User: The target is a fumarylacetoacetase-like C-terminal domain-containing protein from Sphaerotilaceae, possibly just one domain of it, and the binder is a nanobody.

Target: MTNTPSSSPADLGAALAEAWTTDALLDDSAWSLPGEAAAYVAQAELAKRLDWLSPGRVQFWKCGGSSREGALGSSPLPPQRAREVRGLRNGGDFSDVTLVGAEAEIALRLGQDVTPEMAAALVPGQAEHLIDAMCVAVEWLGSRWQRGLAADNHLRLADAQTHGALALGPWQAWKPGHDWANQPCELIVEGQTPMGGLGGHGLNDPAWVVAGWLQIATRGGLTVPAGSVVTTGSWRVATKLAKGATVTARYEGLGELVVRC

Starting design: QVQLQESGGGLVQAGGSLRLSCAASGSTFSINSMGWYRQAPGKQRELVAVIKDESTYYADSVKGRFTISRDNAKNTVYLQMDSLRPEDTAVYYCNALDKYDPEAQYWGQGTQVTVSS

This is the structural model for those sequences.
């Protein structure tokens, strides 16, 4: 018998679902996906098996891109790994999760139900009216692959785009007309040099993703409920985390979020 | 790919002024924003000022005393530091963020600023 990597997206989705449940690491050399479409099939199977998208319940997603001319990348996220944080002793301690990185992000909350028919009519950049709230967020990176962030791109995409957990700061009203391209943002990992600057969101507006996100999220024919959350892509990324370190995402004028890995 | 070189540090008495310069070289087309951080002994490196195109940001502790500016033709950023205080004593580091890679940033080696009473 030859030791040929499996290329079945459905089988990979099942293996990832088991690894998410057991905290086991999968051997990346045992798998090979032929492309991005296969990775999304595996990702969808993972989410289905773990019931991340139960009908009628609020959903959690990541969705972003590096340019307005390109395609958006996305994944549903496990609801049980999304936590509202009100302090290190109130939701901010993630030392119970194995994490390999941290990302400063802005998360958005949907203000009304969105049906597949409504989503199909949306135009990129013209869907912010559907958002009622935003927050400073930290997306923690995690991996079910033995090689972690060094695993193949399609295997990482199948693994919820390397998701670990989502920390959500206090919700605040959505700010129409905000100058996101020049928003001061810092990511501060205890013991490391901070990463600060102006802007850094790949689309220069977190709300840019809303139309595309909702079109993706409704492909299964189900309504996305009011209260559903999308985190909209990284502004700053840190992948070297010491156990127990404090991570702060700071958006001047909007707030900061302090968490621990 | 991007190299940053600071200059202009030194010893100055309280109330005095210094002007720091940071020249960028290499793949400067990939730079999104540039700025200054500082680090006093035993403290965490902290953001002082940032410039991106025409937009600027200043830490509260330096507003009204420090001015960041940019000469795009020279790929150089300046920090004019006026009304210096002993608590401004630190190593000042130039920083640049990459336009395309959200994990990438670039640092200079730092220049010492010492403000005596």
């Amino acid at each position: 018998m030859t030791n040929t990597p499996s290329s079945s997206p459905a089988d990979l989705g099942a293996a990832l679902a088991e690894a998410w449940t057991t905290d086991a690491l999968l051997d990346d050399s045992a798998w090979s996906l032929p492309g991005e479409a296969a990775a999304y099939v595996a990702q969808a199977e993972l989410a289905k098996r773990l019931d991340w998208l139960s009908p009628g319940r609020v959903q959690f997603w990541k969705c972003g891109g590096s340019s307005r001319e390109g395609a958006l990348g996305s994944s549903p996220l496990p609801p049980q790994r999304a936590r509202e944080v009100r302090g290190l002793r109130n939701g901010g301690d993630f030392s119970d999760v194995t994490l390999v990185g941290a990302e400063a992000e802005i998360a958005l909350r949907l203000g009304q139900d969105v049906t597949p028919e409504m989503a199909a009519a949306l135009v990129p950049g013209q869907a912010e009216h559907l958002i009622d709230a935003m927050c400073v967020a930290v997306e923690w990176l995690g991996s079910r692959w033995q090689r972690g962030l060094a695993a193949d791109n399609h295997l990482r995409l199948a693994d919820a785009q390397t998701h670990g957990a989502l920390a959500l700061g206090p919700w605040q009203a959505w700010k129409p007309g905000h100058d996101w391209a020049n928003q001061p943002c810092e990511l501060i990992v205890e013991g490391q040099t901070p990463m600060g600057g102006l802007g850094g969101h790949g689309l220069n507006d977190p709300a840019w993703v809303v139309a595309g996100w909702l079109q993706i999220a409704t492909r299964g024919g189900l309504t996305v409920p009011a209260g559903s959350v999308v985190t909209t892509g990284s502004w700053r990324v840190a992948t070297k985390l010491a156990k127990g370190a404090t991570v702060t995402a700071r958006y001047e004028g909007l707030g900061e979020l302090v968490v621990r890995c | 790919q991007v190299q940053l070189q600071e200059s202009g540090g030194g010893l100055v008495q309280a109330g005095g002024s210094l002007r720091l310069s940071c020249a960028a070289s290499g793949s400067t087309f990939s730079i999104n924003s540039m700025g200054w951080y500082r680090q006093a002994p035993g403290k965490q490196r902290e953001l002082v000022a940032v410039i991106k195109d025409e937009s600027t940001y200043y830490a509260d502790s330096v507003k009204g005393r420090f001015t960041i500016s940019r000469d795009n033709a020279k790929n150089t950023v300046y920090l004019q530091m006026d009304s210096l205080r002993p608590e401004d004593t630190a190593v000042y580091y130039c920083n640049a963020l990459d336009k395309y890679d959200p994990e990438a940033q670039y640092w200079g080696q730092g220049t010492q600023v010492t403000v005596s009473s």

How does the nanobody sit?

Model: It lies across the target strand M195 to L198 and its neighbors, numbering each chain sequentially rather than by an antibody scheme. The binder's N32 and Y37 hydrogen-bond to that strand's backbone, while V50 and L97 rest against it. CDR2 reaches the target's A181, N182 and P184, and CDR3 meets its V237 and T239. All structures and binding outcomes here are computed predictions, not measurements.

User: What does T56I do in the binder's CDR2?

Model: Predicted affinity falls sharply. T56 only grazes the target's L198, yet with isoleucine the nanobody has no reliable pose. So faint a contact doesn't explain the loss.

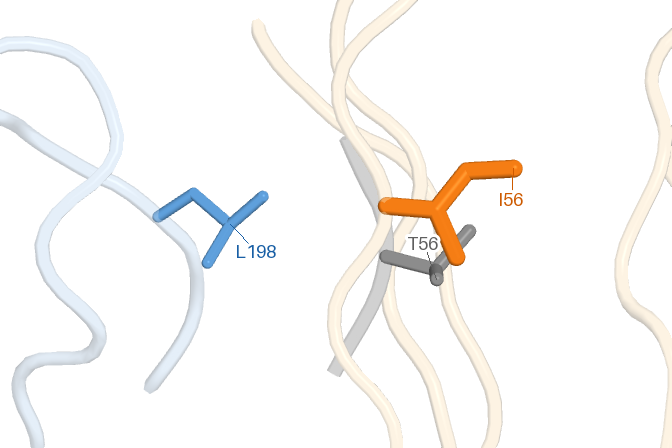
T56I beside the target's L198, with the old side chain gray, the new one orange and target residues blue. In every panel, a dashed line is a polar contact in that particular model; the text follows the consensus of the predictions, so the two can differ.

User: And L97F, in CDR3?

Model: It is predicted to destabilize the complex greatly. Leucine rests on the target's G196; phenylalanine also reaches M195 and R236, while the binder's L47 leaves the target's E186. The ring may be too bulky to let the surfaces settle together.

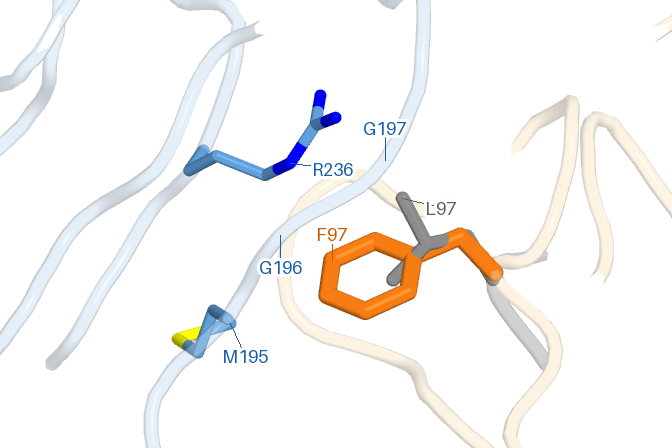
L97F with the target's M195, G196, G197 and R236.

User: How does S55L fare?

Model: Predicted affinity falls a long way. This CDR2 serine hydrogen-bonds to the target's N182, whereas leucine can only lean on it, and the binder's L47 and L97 lose contacts too. That exposed amide probably needs a polar partner.

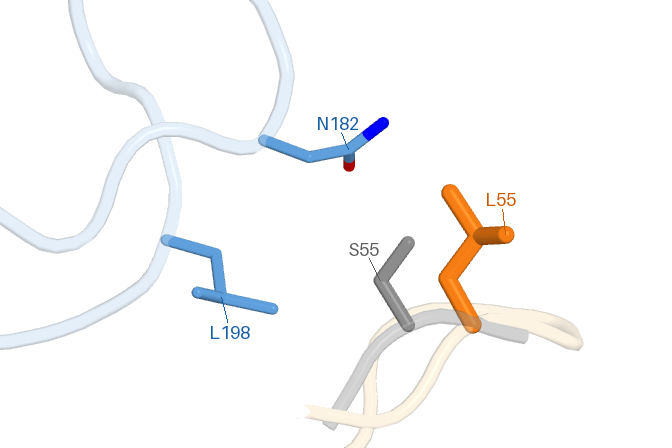
S55L with the target's N182 and L198.

User: What about E103L?

Model: The swap is predicted to destabilize the complex severely. In CDR3, E103 lies against the target's V237 and T239, hydrogen-bonding to the latter's side chain and backbone. Leucine cannot make those bonds, and no dependable pose emerges, which leaves the cause uncertain.

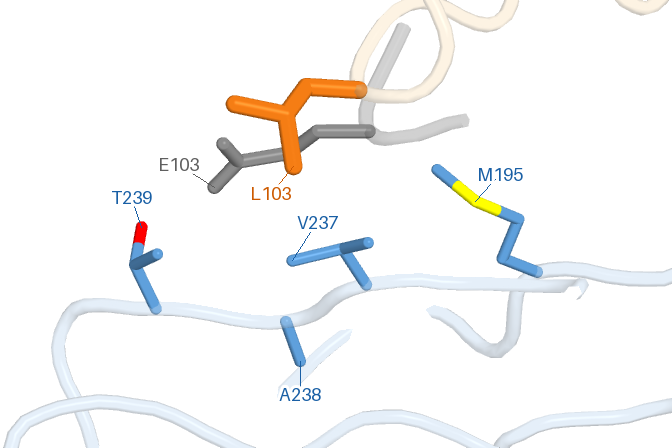
E103L with the target's M195, V237, A238 and T239.

User: And P102L, next door?

Model: Predicted affinity rises, so this variant becomes the parent sequence. Leucine keeps proline's packing and backbone hydrogen bond with the target's V237 and extends to S234, while the binder's E103 gains contact with A238. A longer side chain seems to fill available room.

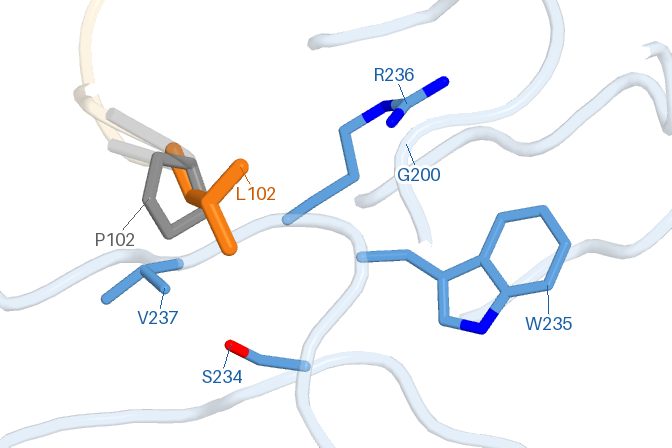
P102L with the target's G200 and S234 to V237.

User: What happens with N32V in CDR1?

Model: A large fall in predicted affinity. Asparagine hydrogen-bonds to the backbone of the target's L198, but valine finds no lasting contact. The binder's Y57 picks up L198, while Y37 and L97 lose packing. The polar link to the strand likely helps seat the nanobody.

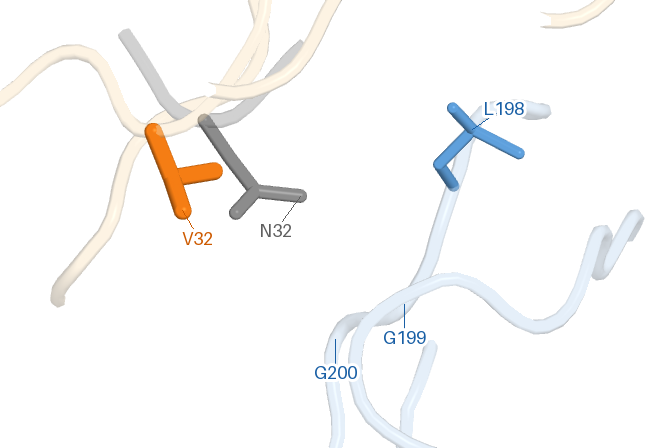
N32V with the target's L198, G199 and G200.

User: And S33V?

Model: This variant is predicted to be far less stable as a complex. The binder's serine just brushes the target's G197 and L198, and valine leaves no trustworthy pose. Space beside the strand may be tight, though the contacts don't establish that.

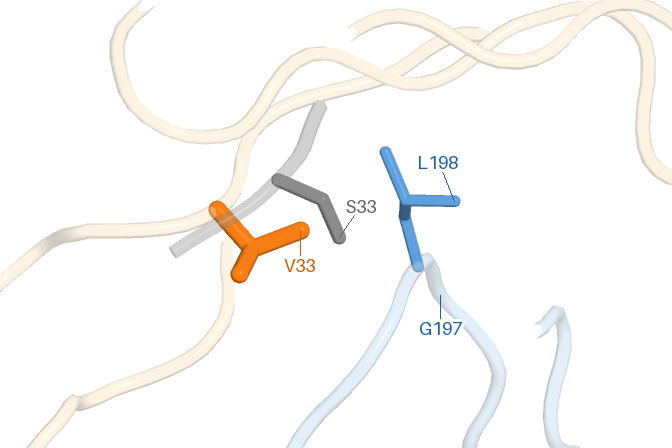
S33V with the target's G197 and L198.

User: What does L97E do?

Model: Predicted affinity falls steeply. In the parent sequence, L97 touches the target's G196 and R236. Glutamate forms a salt bridge with R236 but gives up G196, and the binder's Y37 and Q105 lose their hold on the target's P194. The charge pair apparently comes at the cost of the surrounding fit.

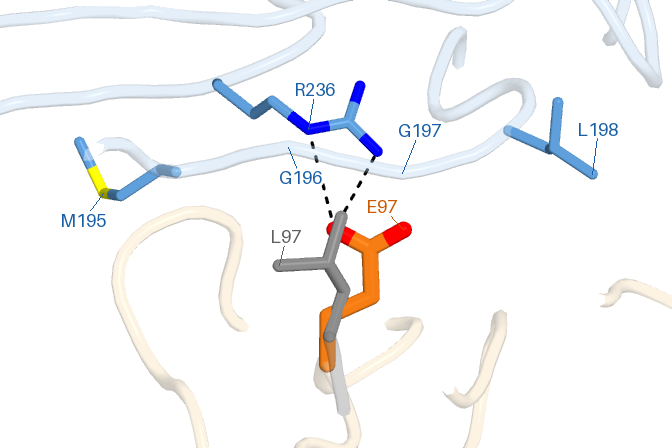
L97E with the target's M195 to L198 and R236.

User: And L97D?

Model: It is predicted to stabilize the complex, and joins L102 in the parent sequence. Aspartate forms a salt bridge with the target's R236 while keeping leucine's contact with G196. Being one carbon shorter than glutamate, it plausibly supplies the charge without disturbing the fit. The binder's framework adjusts too: Y37 trades its hydrogen bond from the target's G196 to E186, and R45 moves from T193 to P194. In CDR3, E103 gains M195 and Q105 loses its bond to P194.

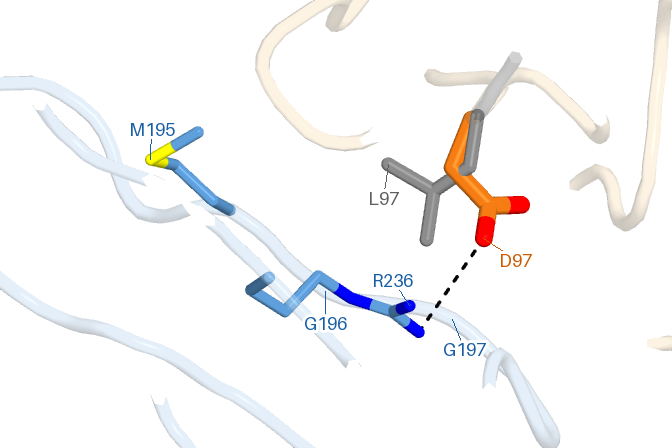
L97D with the target's M195, G196, G197 and R236.

User: How about K52I in CDR2?

Model: Predicted affinity falls heavily. Lysine hydrogen-bonds to the backbone of the target's A181 and lies along L198. With isoleucine the nanobody docks differently, putting this residue against the target's L149. Lysine's long stem and polar tip may both help fix the orientation.

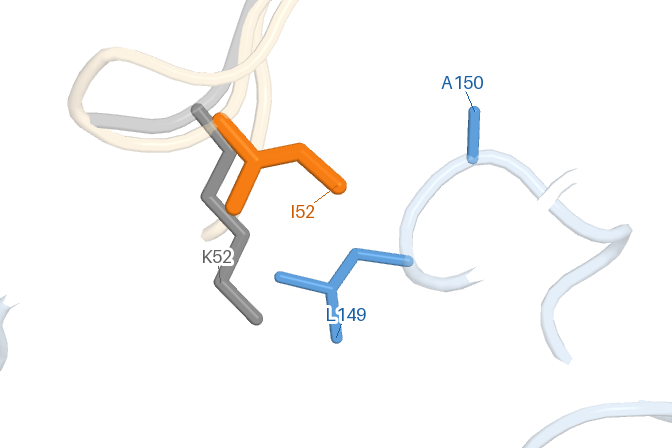
K52I with the target's L149 and A150, the old binder laid onto the new pose.

User: What does S33R do?

Model: It is predicted to destabilize the complex substantially. In the current parent sequence, S33 hydrogen-bonds to the backbone of the target's L198; with arginine there is no credible pose. Taken with valine, this suggests little room for anything larger than serine.

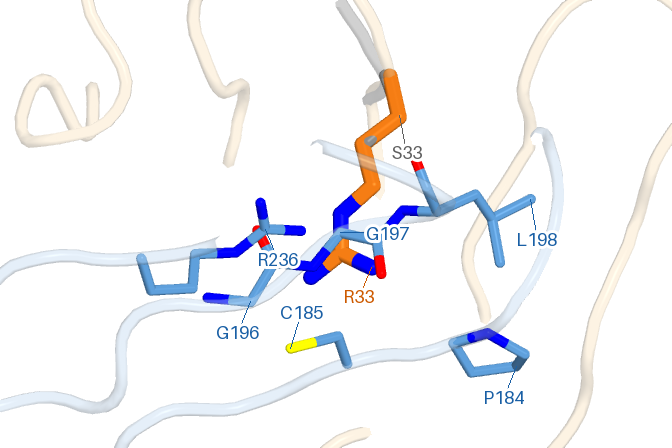
S33R laid onto the earlier design's pose, with the target's P184, C185, G196 to L198 and R236.

User: And D97T?

Model: Predicted affinity falls markedly. Threonine loses the salt bridge with the target's R236 and only skims G196 and G197, while the binder's Y37 and R45 slip back toward their earlier contacts. Small size alone appears insufficient without the charge.

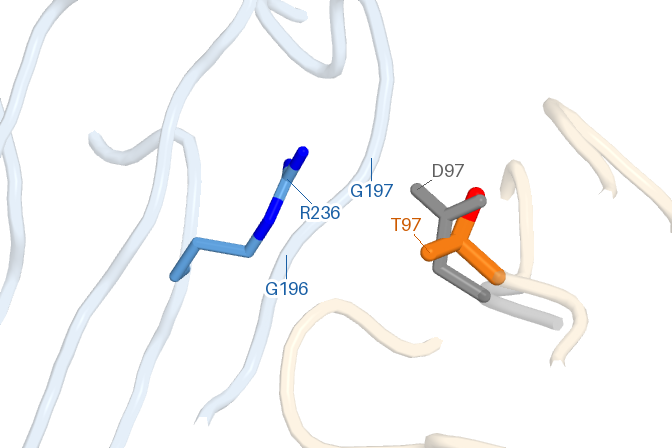
D97T with the target's G196, G197 and R236.

User: What about D97Y?

Model: A strong destabilization of the complex is predicted. Tyrosine covers the target's M195 and G196 but cannot pair with R236 as aspartate does. The binder's E103 also leaves M195, and Q105 loses a hydrogen bond to the G196 backbone. As with phenylalanine, a ring seems a poor fit.

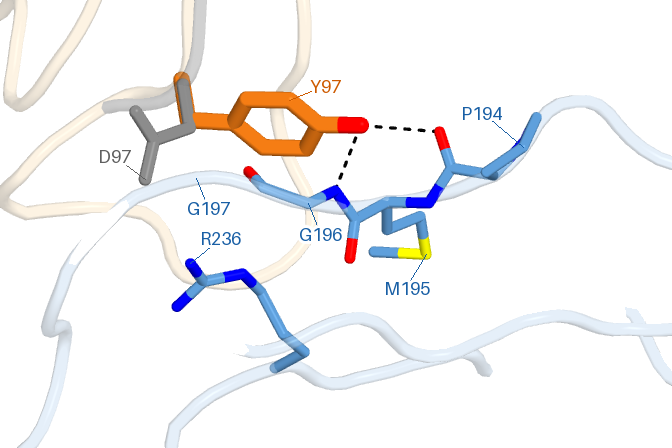
D97Y with the target's P194 to G197 and R236.

User: How does L102K fare?

Model: Predicted affinity rises, and K102 enters the parent sequence. Lysine retains leucine's packing on the target's S234, W235 and V237, along with the backbone bond to V237, and adds a hydrogen bond to the S234 backbone. Its stem probably does leucine's job while its amine reaches a polar partner.

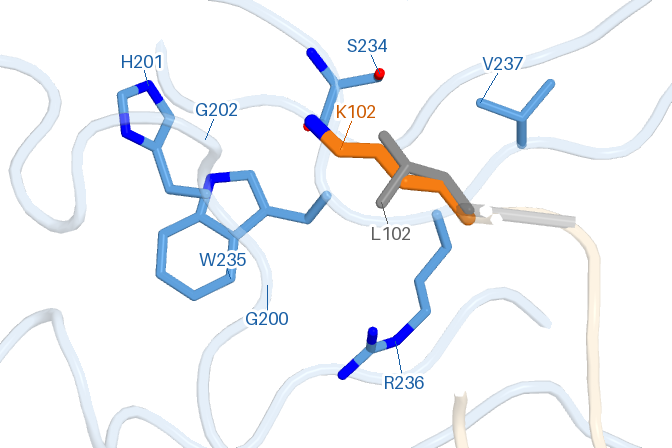
L102K with the target's G200 to G202 and S234 to V237.

User: And E103A?

Model: Predicted affinity is essentially unchanged, and the parent sequence keeps E103. Glutamate touches the target's M195 and V237 to T239, with hydrogen bonds to T239, whereas alanine hardly reaches M195 and V237. Those contacts therefore seem dispensable here. Leucine's earlier result may reflect its shape, or the different parent sequence, more than the missing bonds.

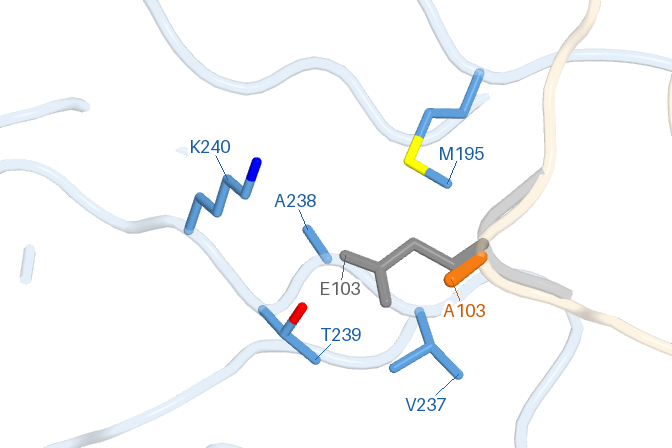
E103A with the target's M195 and V237 to K240.

User: Which design comes out best overall?

Model: The one carrying L97D and P102K, the latter reached through leucine. Its predicted affinity is far above the starting design's, and its interface is modelled with confidence.

Final design: QVQLQESGGGLVQAGGSLRLSCAASGSTFSINSMGWYRQAPGKQRELVAVIKDESTYYADSVKGRFTISRDNAKNTVYLQMDSLRPEDTAVYYCNADDKYDKEAQYWGQGTQVTVSS

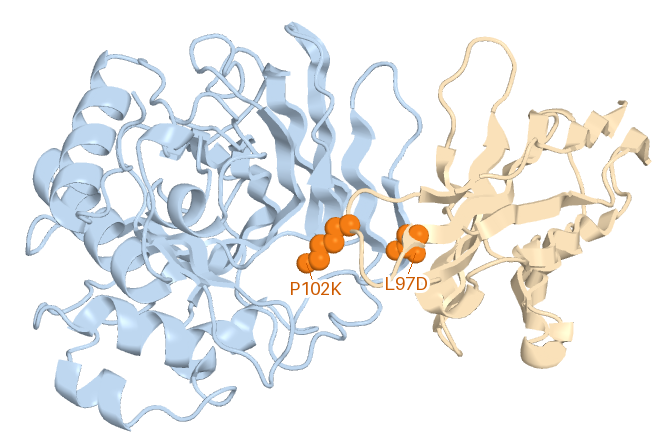
The whole final complex, with the target pale blue, the binder pale orange and side chains that differ from the start as orange spheres.

User: So what does this target want from a binder?

Model: The predictions favor a close fit along the target's M195 to L198 strand, with polar groups meeting exposed backbone. At binder position 97 they favor a short acid that pairs with the target's R236 while staying on G196. At 102 they favor a long side chain lying along S234, W235 and V237, ideally with a hydrogen-bond donor at its tip.

They also favor keeping the binder's N32 and small S33 at the L198 backbone, K52 at A181, and S55 at N182. Framework residues Y37, R45, L47 and W107 cover the target's E186, T193 and P194, though no swap tests them. Position 103 accepts glutamate or alanine.

The predictions disfavor aromatic rings, glutamate or threonine at 97, larger residues at 33, and the hydrophobic swaps N32V, K52I, S55L, T56I and E103L. Extra contact, even a salt bridge, appears to help only when the rest of the interface stays well seated.